Minibinder variants against a phage-like protein from Bacilli

The target was a phage-like protein from Bacilli, with this sequence: MNYKDRITLYYYSESRYNPETKRKEINKDNLGTFACNINSLTAENVRLEFGEITKDINVVRIPKVIGVNPTHALINSKQYKIVKVKHYQRTTSLFIKEVT

The starting minibinder had this sequence: SAEEWLRIVLNLLFNVLKDFAADEEQEALDIFDSAIDILFPGASRRTKQKARRVYRRMHRAHVAGNRRRLRRLQRRLLRILRRMLRQQ

Modelled complex:
């Protein structure tokens, strides 16, 4: 198994209101950069007789235990939302989707 | 096309499967279950369980180096994935 890729994990938390900008702010806590294995399905539009299906999914495996549930990730300058986190004894697996 | 997409899904599931060692069968099945729920939310529980059983056999065939059995199981999984797509 090859952990040649790198992923940076973040925890985004609800923003506090900033009265000077009149906007809510998003806190983006950097949880670190990790070696990983990435298996990706690129979304494609599939025309079916009864509808269309567009799905993308990326399965990321990290050879470390991560003590928190990250919310977002960066891979090769692209941002991803983490859909599901699976914690195992020595590894962590993530299901992520690209943010567009 | 739908058939092209299903073959891409099959390839993803197989590449994920190859990353799990012999003693990681349960983790492979957990990841499979999650992927199927994401990709085929409308598929019936019975059909998902059939696919899961085939995927377990695929992992065992892969670990054993049985390429002929693995190829047969991949074709069987593709047929079940096609059924799941029709259930959407």
């Amino acid at each position: 198994m090859n952990y040649k890729d790198r992923i940076t994990l973040y925890y985004y938390s609800e923003s506090r209101y900033n009265p000077e900008t009149k906007r809510k702010e998003i806190n983006k806590d950097n949880l670190g950069t990790f070696a990983c294995n990435i298996n990706s399905l690129t979304a494609e539009n599939v025309r079916l007789e009864f509808g269309e299906i567009t799905k993308d999914i990326n399965v990321v495996r990290i050879p470390k235990v991560i003590g928190v549930n990250p919310t977002h990730a960066l891979i090769n300058s692209k941002q991803y939302k983490i859909v599901k986190v699976k914690h195992y004894q020595r590894t962590t697996s993530l299901f992520i989707k690209e943010v567009t | 096309s739908a058939e092209e997409w299903l073959r891409i899904v099959l390839n993803l599931l197989f590449n994920v499967l190859k990353d799990f060692a012999a003693d990681e069968e349960q983790e492979a099945l957990d990841i499979f279950d999650s992927a199927i729920d994401i990709l085929f939310p409308g598929a019936s529980r019975r059909t998902k369980q059939k696919a899961r059983r085939v995927y377990r056999r695929m992992h065992r065939a892969h670990v054993a180096g049985n390429r002929r059995r693995l190829r047969r199981l991949q074709r069987r999984l593709l047929r079940i994935l096609r059924r799941m797509l029709r259930q959407q």

All structures were predicted, and every statement about binding was inferred from them, with nothing measured.

Trial 1 put serine in place of Asp19 in helix 1 of the starting design, the first baseline. The aspartate hydrogen-bonded to target Asn39 and, through its backbone, to target Arg61. The variant scored about level and was not kept. Serine retained only the backbone bond, suggesting that the bond to Asn39 was dispensable.

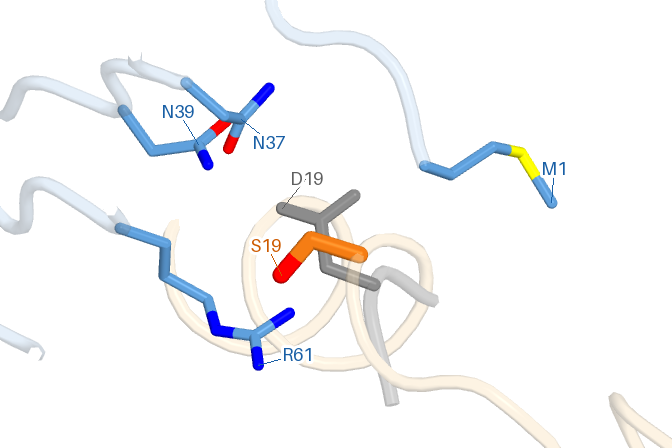
Serine (orange) in place of binder Asp19 (gray), with target Met1, Asn37, Asn39 and Arg61 in blue. Here and below, any dashes link polar atoms that lie close in one sampled model; some don't hold up in repeat predictions, and the text doesn't count them.

Trial 2 tried leucine in place of the same Asp19, beside target Asn39 and Arg61. It scored far below the baseline. The binder could not be placed reliably on the target, perhaps because a bulky hydrophobic side chain suited this polar spot poorly.

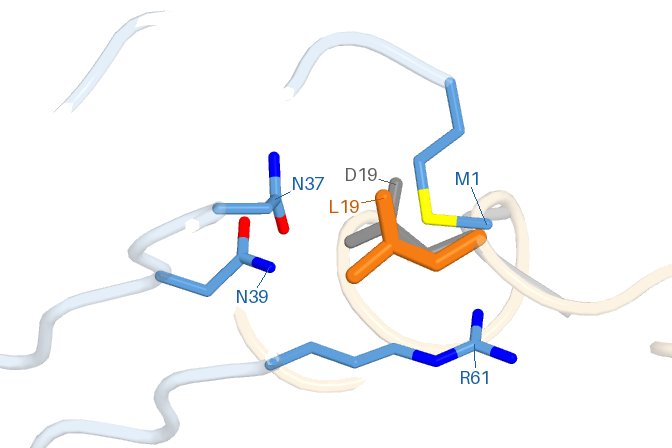
Leucine in place of Asp19, laid onto the baseline pose beside target Asn39 and Arg61.

Trial 3 put lysine in place of Ile31, which lay in helix 2 against target Lys86, Tyr88, Ser93 and Phe95. The mutation was predicted to impair binding severely. No dependable binding arrangement emerged; a long, positive side chain may have been repelled by target Lys86.

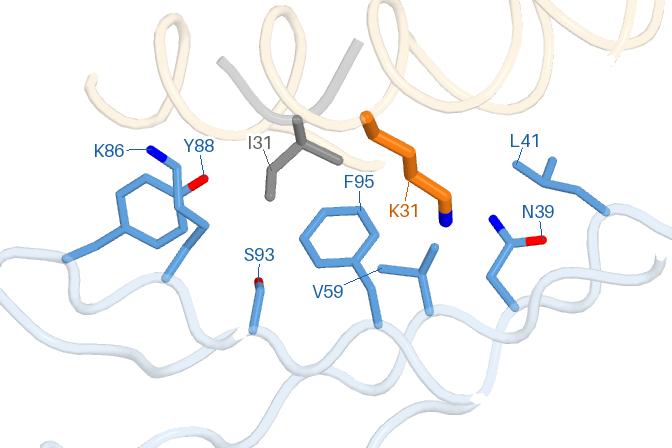
Lysine in place of Ile31, with target residues including Lys86, Tyr88, Ser93 and Phe95.

Trial 4 used glutamine in place of Asn15, a helix 1 residue that only grazed target Asn39. The variant was inferior by the score. Glutamine made the same marginal contact, and binder Leu12 gained one with target Leu41, so the contacts did not explain the decline.

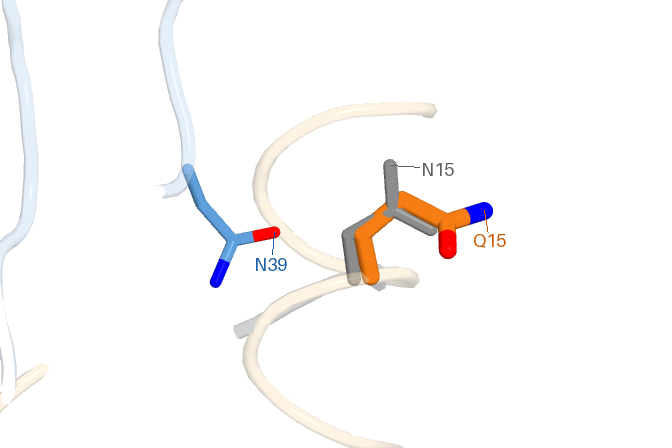
Glutamine in place of Asn15, with target Asn39.

Trial 5 combined phenylalanine in place of Glu27 with leucine in place of Ala35, both in helix 2. The glutamate rested against target Tyr88, while the alanine scarcely reached target Ile57 and Phe95. The pair scored below the baseline. Phenylalanine stayed on Tyr88 and leucine met target Ile57, Val59 and Phe95, but contacts elsewhere disappeared, including the backbone bond from binder Asp19 to target Arg61. The added bulk may have disturbed the fit, though neither mutation could be blamed alone.

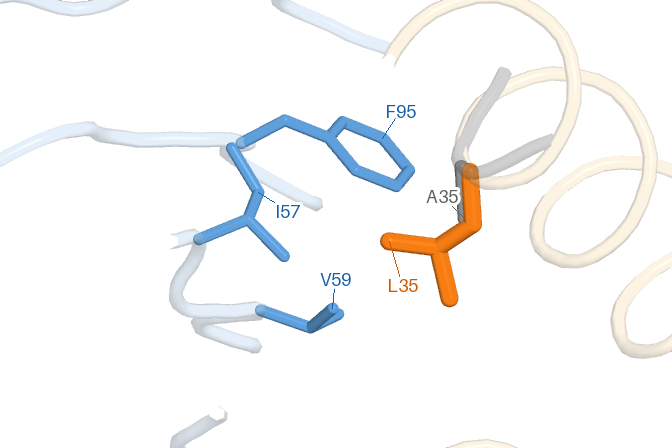
Leucine in place of Ala35, with target Ile57, Val59 and Phe95.

Trial 6 put tyrosine in place of Phe20, a loop residue lying against target Arg61, and valine in place of Ile31, which touched target Lys86, Tyr88, Ser93 and Phe95. The score hardly moved, and the baseline stood. Tyrosine kept the Arg61 contact, and valine sat against target Val59 and Phe95. Both conservative changes seemed tolerable together, despite some lost helix 1 packing.

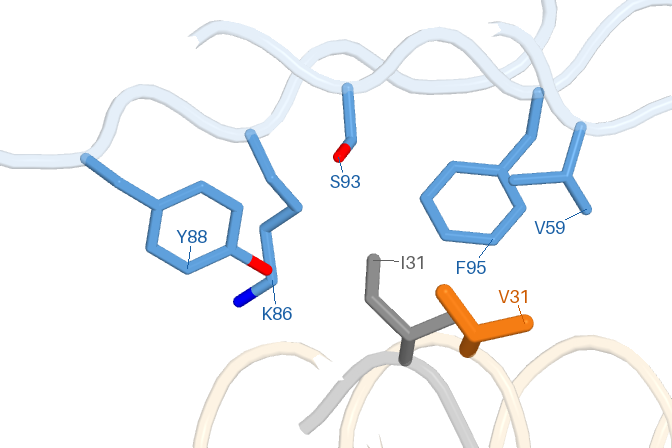
Valine in place of Ile31, with target Val59, Lys86, Tyr88, Ser93 and Phe95.

Trial 7 placed valine in the loop in place of Glu24, which formed a salt bridge with target Arg61. Predicted binding was essentially unchanged, and the mutation was not kept. Valine had no consistent partner on the target, implying that the bridge had contributed little.

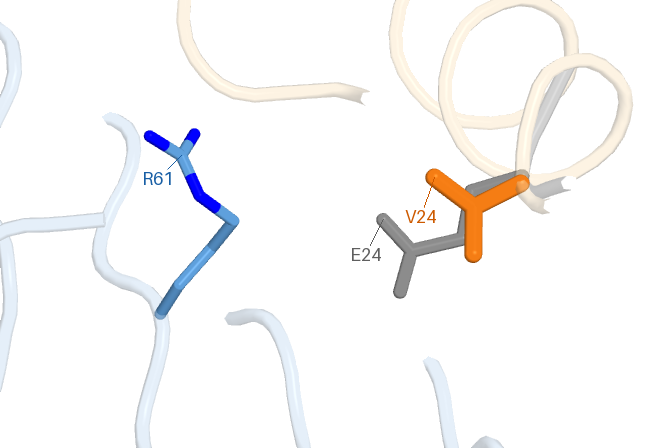
Valine in place of Glu24, with target Arg61.

Trial 8 put lysine in place of Leu85, a helix 4 residue without a stable target contact. This was predicted to impair binding. Lysine found no partner either, while helix 1 lost contacts with target Asn39, Ser40 and Val59. The effect may have been indirect, through the seating of the binder's helices.

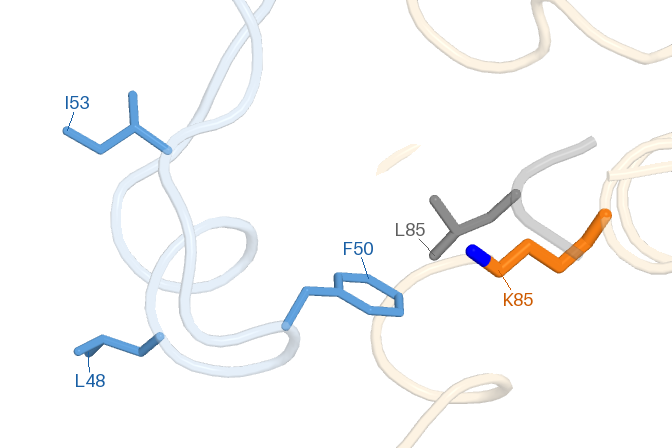
Lysine in place of Leu85, with target Leu48, Phe50 and Ile53.

Trial 9 tested tyrosine in place of Ile31, at the patch formed by target Lys86, Tyr88, Ser93 and Phe95. It scored below the baseline. The binder's placement became uncertain, possibly because the ring was too large for the site.

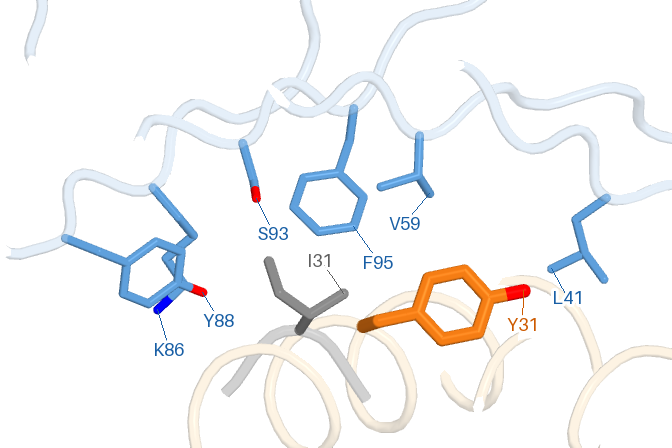
Tyrosine in place of Ile31, with target residues including Lys86, Tyr88, Ser93 and Phe95.

Trial 10 altered helix 1, with glutamate in place of Trp5 and leucine in place of Ile8. The tryptophan had leaned on target Val46 and Lys55, and the isoleucine on target Leu41. By the score, the result was inferior. The binder shifted, leaving glutamate only brushing target Leu48, Glu49 and Phe50, and leucine just reaching target Asn45. Lost hydrophobic packing was a plausible cause, but the mutations were not tested separately.

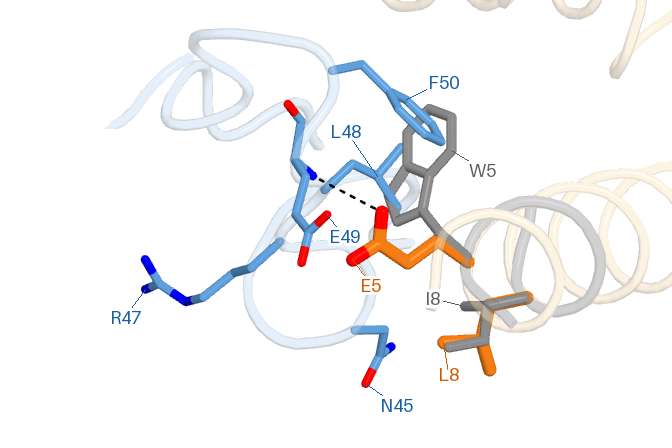
Glutamate in place of Trp5 and leucine in place of Ile8, with the old binder laid onto the new pose near target Asn45, Leu48, Glu49 and Phe50.

Trial 11 put glutamate in place of Phe20, whose ring lay against target Arg61. The variant scored below the baseline. Glutamate touched Arg61 and formed a salt bridge with it, but that arginine lost its bonds to binder Asp19 and Glu24. The new charge pair appeared to displace existing interactions instead of adding to them.

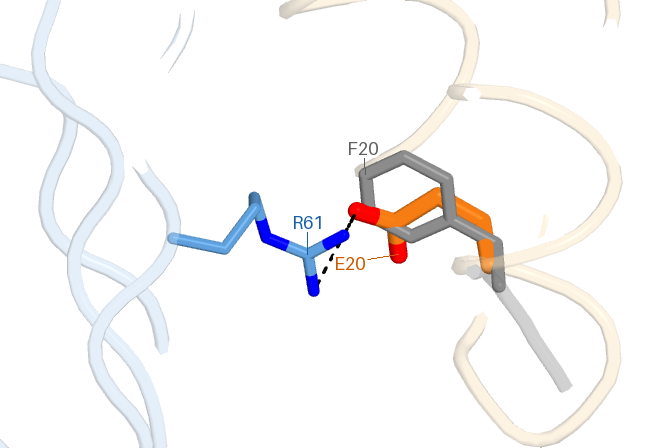
Glutamate in place of Phe20, with target Arg61.

Trial 12 tried methionine in place of Leu85, which had no lasting hold on the target. The mutation was predicted to impair binding. Methionine also lacked a steady contact, and the mixed gains and losses along helices 1 and 2 offered no clear explanation.

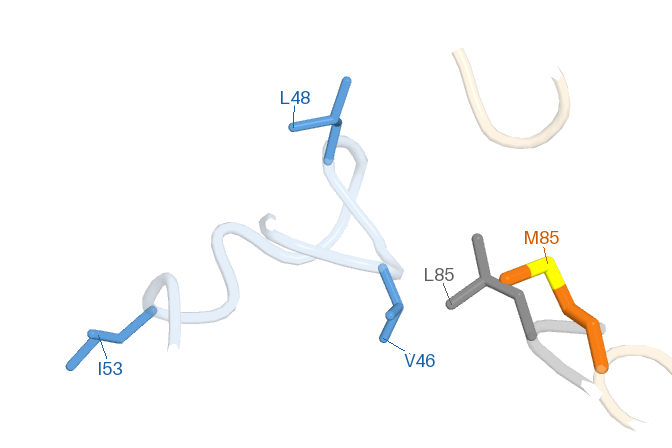
Methionine in place of Leu85, with target Val46, Leu48 and Ile53.

Trial 13 used aspartate in place of Glu24, the loop's salt-bridge partner for target Arg61. It scored on a par with the baseline, which remained the starting design. The shorter acid preserved the bridge. Since valine had also made little difference, this position seemed permissive.

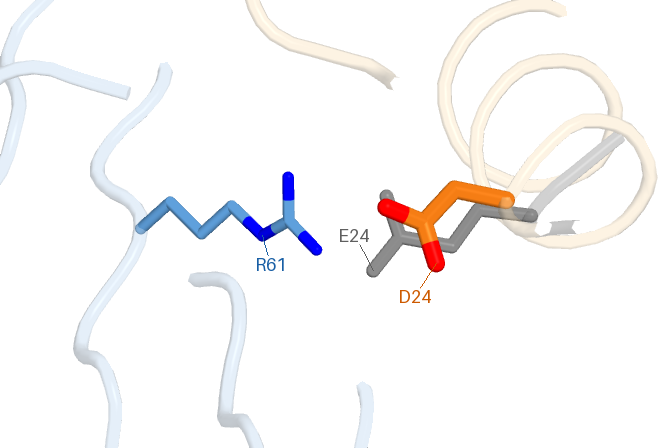
Aspartate in place of Glu24, with target Arg61.

Trial 14 put isoleucine in place of Ala35, which had only skimmed target Ile57 and Phe95 from helix 2. The variant scored above the baseline and replaced it. Isoleucine settled against target Val59 and Phe95, and binder Ser34 gained a hydrogen bond to target Lys86. The larger side chain probably filled hydrophobic space that alanine left open. The earlier leucine variant may have suffered from its different branching or its accompanying mutation.

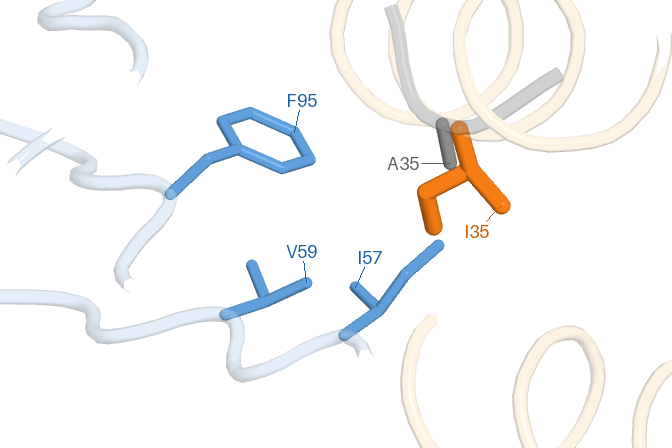
Isoleucine in place of Ala35, with target Ile57, Val59 and Phe95.

Trial 15 paired tyrosine in place of Leu12 in helix 1 with isoleucine in place of Asp30 in helix 2. In the new baseline, the leucine touched target Asn39, Ser40, Leu41 and Ile57, while the aspartate formed a salt bridge with target Lys86 and a hydrogen bond with target Tyr88. The pair was inferior by the score. Tyrosine kept its neighbors and bonded to the Asn39 backbone, but isoleucine offered Lys86 and Tyr88 only packing, and binder Ile8 and Val9 lost touch with target Leu41. Either loss could have outweighed the new bond.

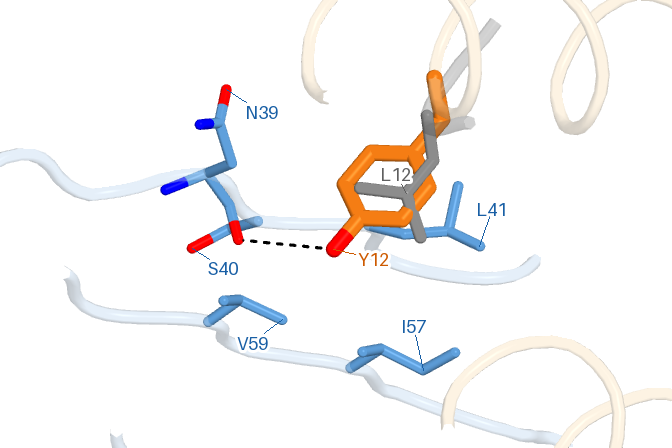
Tyrosine in place of Leu12, with target Asn39, Ser40, Leu41, Ile57 and Val59.

Trial 16 put aspartate in place of Ser34 in helix 2 and tryptophan in place of Pro41 in a loop. The serine had hydrogen-bonded to target Lys86 and touched target Phe95, and the proline had grazed target Lys55. Predicted binding stayed about the same, so neither mutation was kept. Aspartate formed salt bridges with target Lys84 and Lys86, while tryptophan remained peripheral. Any benefit may have been offset as binder Ile31 and Ile35 lost contact with target Tyr88 and Val59, respectively.

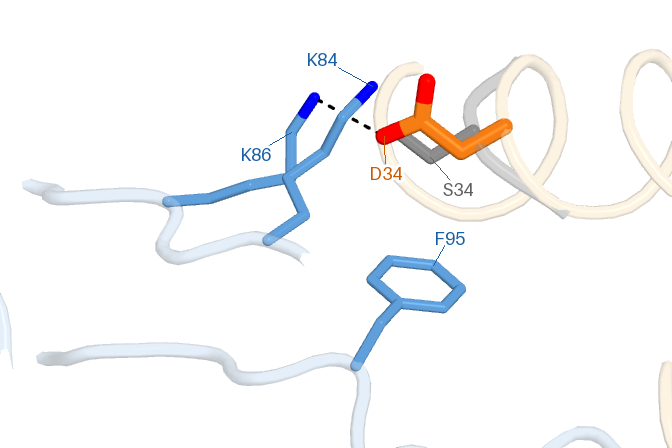
Aspartate in place of Ser34, with target Lys84, Lys86 and Phe95.

Trial 17 combined serine in place of Asp19 with aspartate in place of Glu27. In this baseline, Asp19 touched target Met1 and bonded to target Asn39 and Arg61, while Glu27 lay on target Tyr88 and bonded to target Thr91. Together the mutations were predicted to improve binding, and both entered the baseline. Serine held Arg61 through side-chain and backbone hydrogen bonds, and the new aspartate stayed against Tyr88. Serine alone had been neutral in the starting design, so the gain could have come from Asp27, from the pairing, or from the presence of binder Ile35.

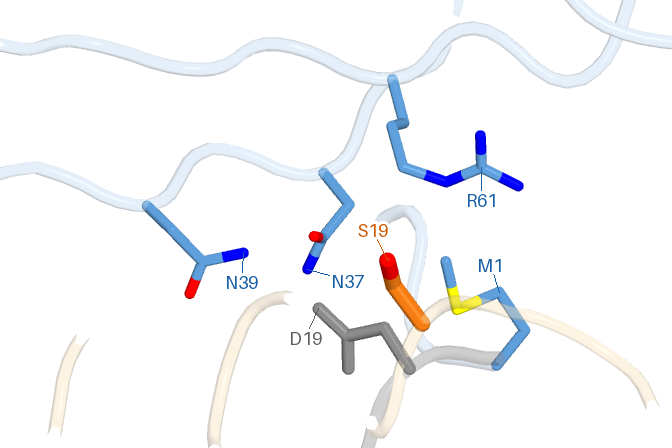
Serine in place of Asp19, with target Met1, Asn37, Asn39 and Arg61.

Trial 18 put aspartate in place of Ile31, still seated against target Lys86, Tyr88, Ser93 and Phe95. The variant was superior by the score and became the baseline. Aspartate hydrogen-bonded to Tyr88 and Ser93, added a backbone bond to Tyr88, and remained against Tyr88 and Phe95. Binder Trp5 and Val9 gained contact with target Leu41, although salt bridges to target Arg61 and Lys86 were lost. A short acid probably satisfied hydroxyl groups that isoleucine could only cover, without the positive charge of lysine or the bulk of tyrosine.

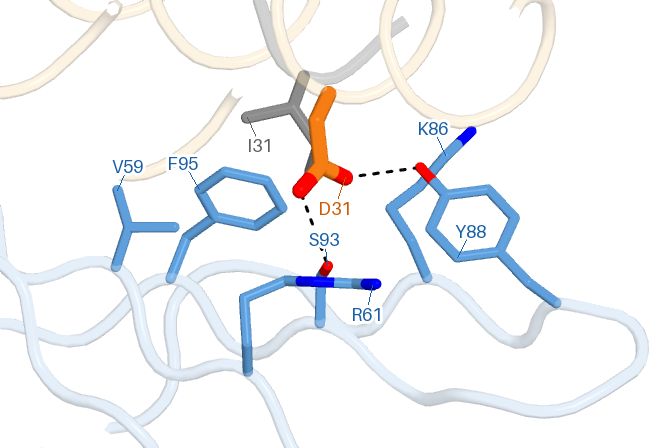
Aspartate in place of Ile31, with target residues including Lys86, Tyr88, Ser93 and Phe95.

The best design carried Ser19, Asp27, Asp31 and Ile35, scored far above the start, and had a confidently predicted interface. Its sequence was: SAEEWLRIVLNLLFNVLKSFAADEEQDALDDFDSIIDILFPGASRRTKQKARRVYRRMHRAHVAGNRRRLRRLQRRLLRILRRMLRQQ

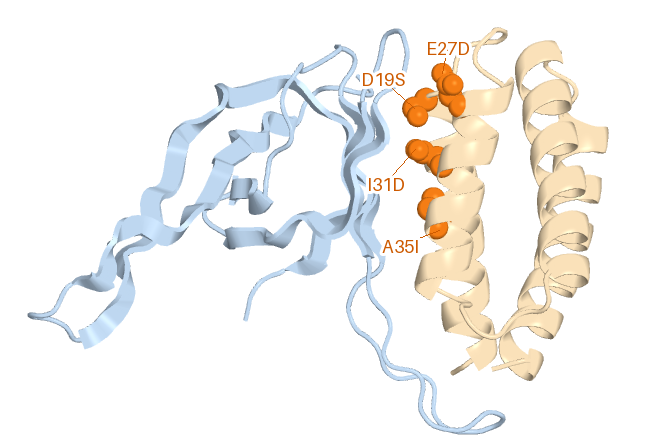
The final complex, with the target pale blue, the binder pale orange and the side chains that differ from the start as orange spheres.

Overall, the predictions favored hydrophobic packing across the target's strands, bordered by short polar side chains. In helix 1, binder Trp5, Ile8, Val9 and Leu12 gathered around target Leu41, and binder Val16 met target Asn39 and Val59. In helix 2, binder Ile35 and Ile38 covered target Ile57, Val59 and Phe95, with isoleucine preferred to alanine at position 35. Position 31 did best with aspartate, bonding to target Tyr88 and Ser93. Target Arg61 was suited by a small polar residue at binder position 19 and an aromatic ring at 20. Binder Asp27 and Asp30 also lay against target Tyr88, though neither position was tested alone. Leucine was preferred at binder position 85, and in the final model it reached target Phe50 and Ile53.

The predictions disfavored leucine at binder position 19, lysine or tyrosine at 31, glutamate at 20, glutamine at 15, and lysine or methionine at 85, along with the paired changes tried at 5 and 8, 12 and 30, and 27 and 35. Variants that added salt bridges at 20 or 34 lost other contacts and brought no predicted gain. The clearest support went to a branched hydrophobic side chain at 35 and a short, acidic hydrogen-bond acceptor at 31.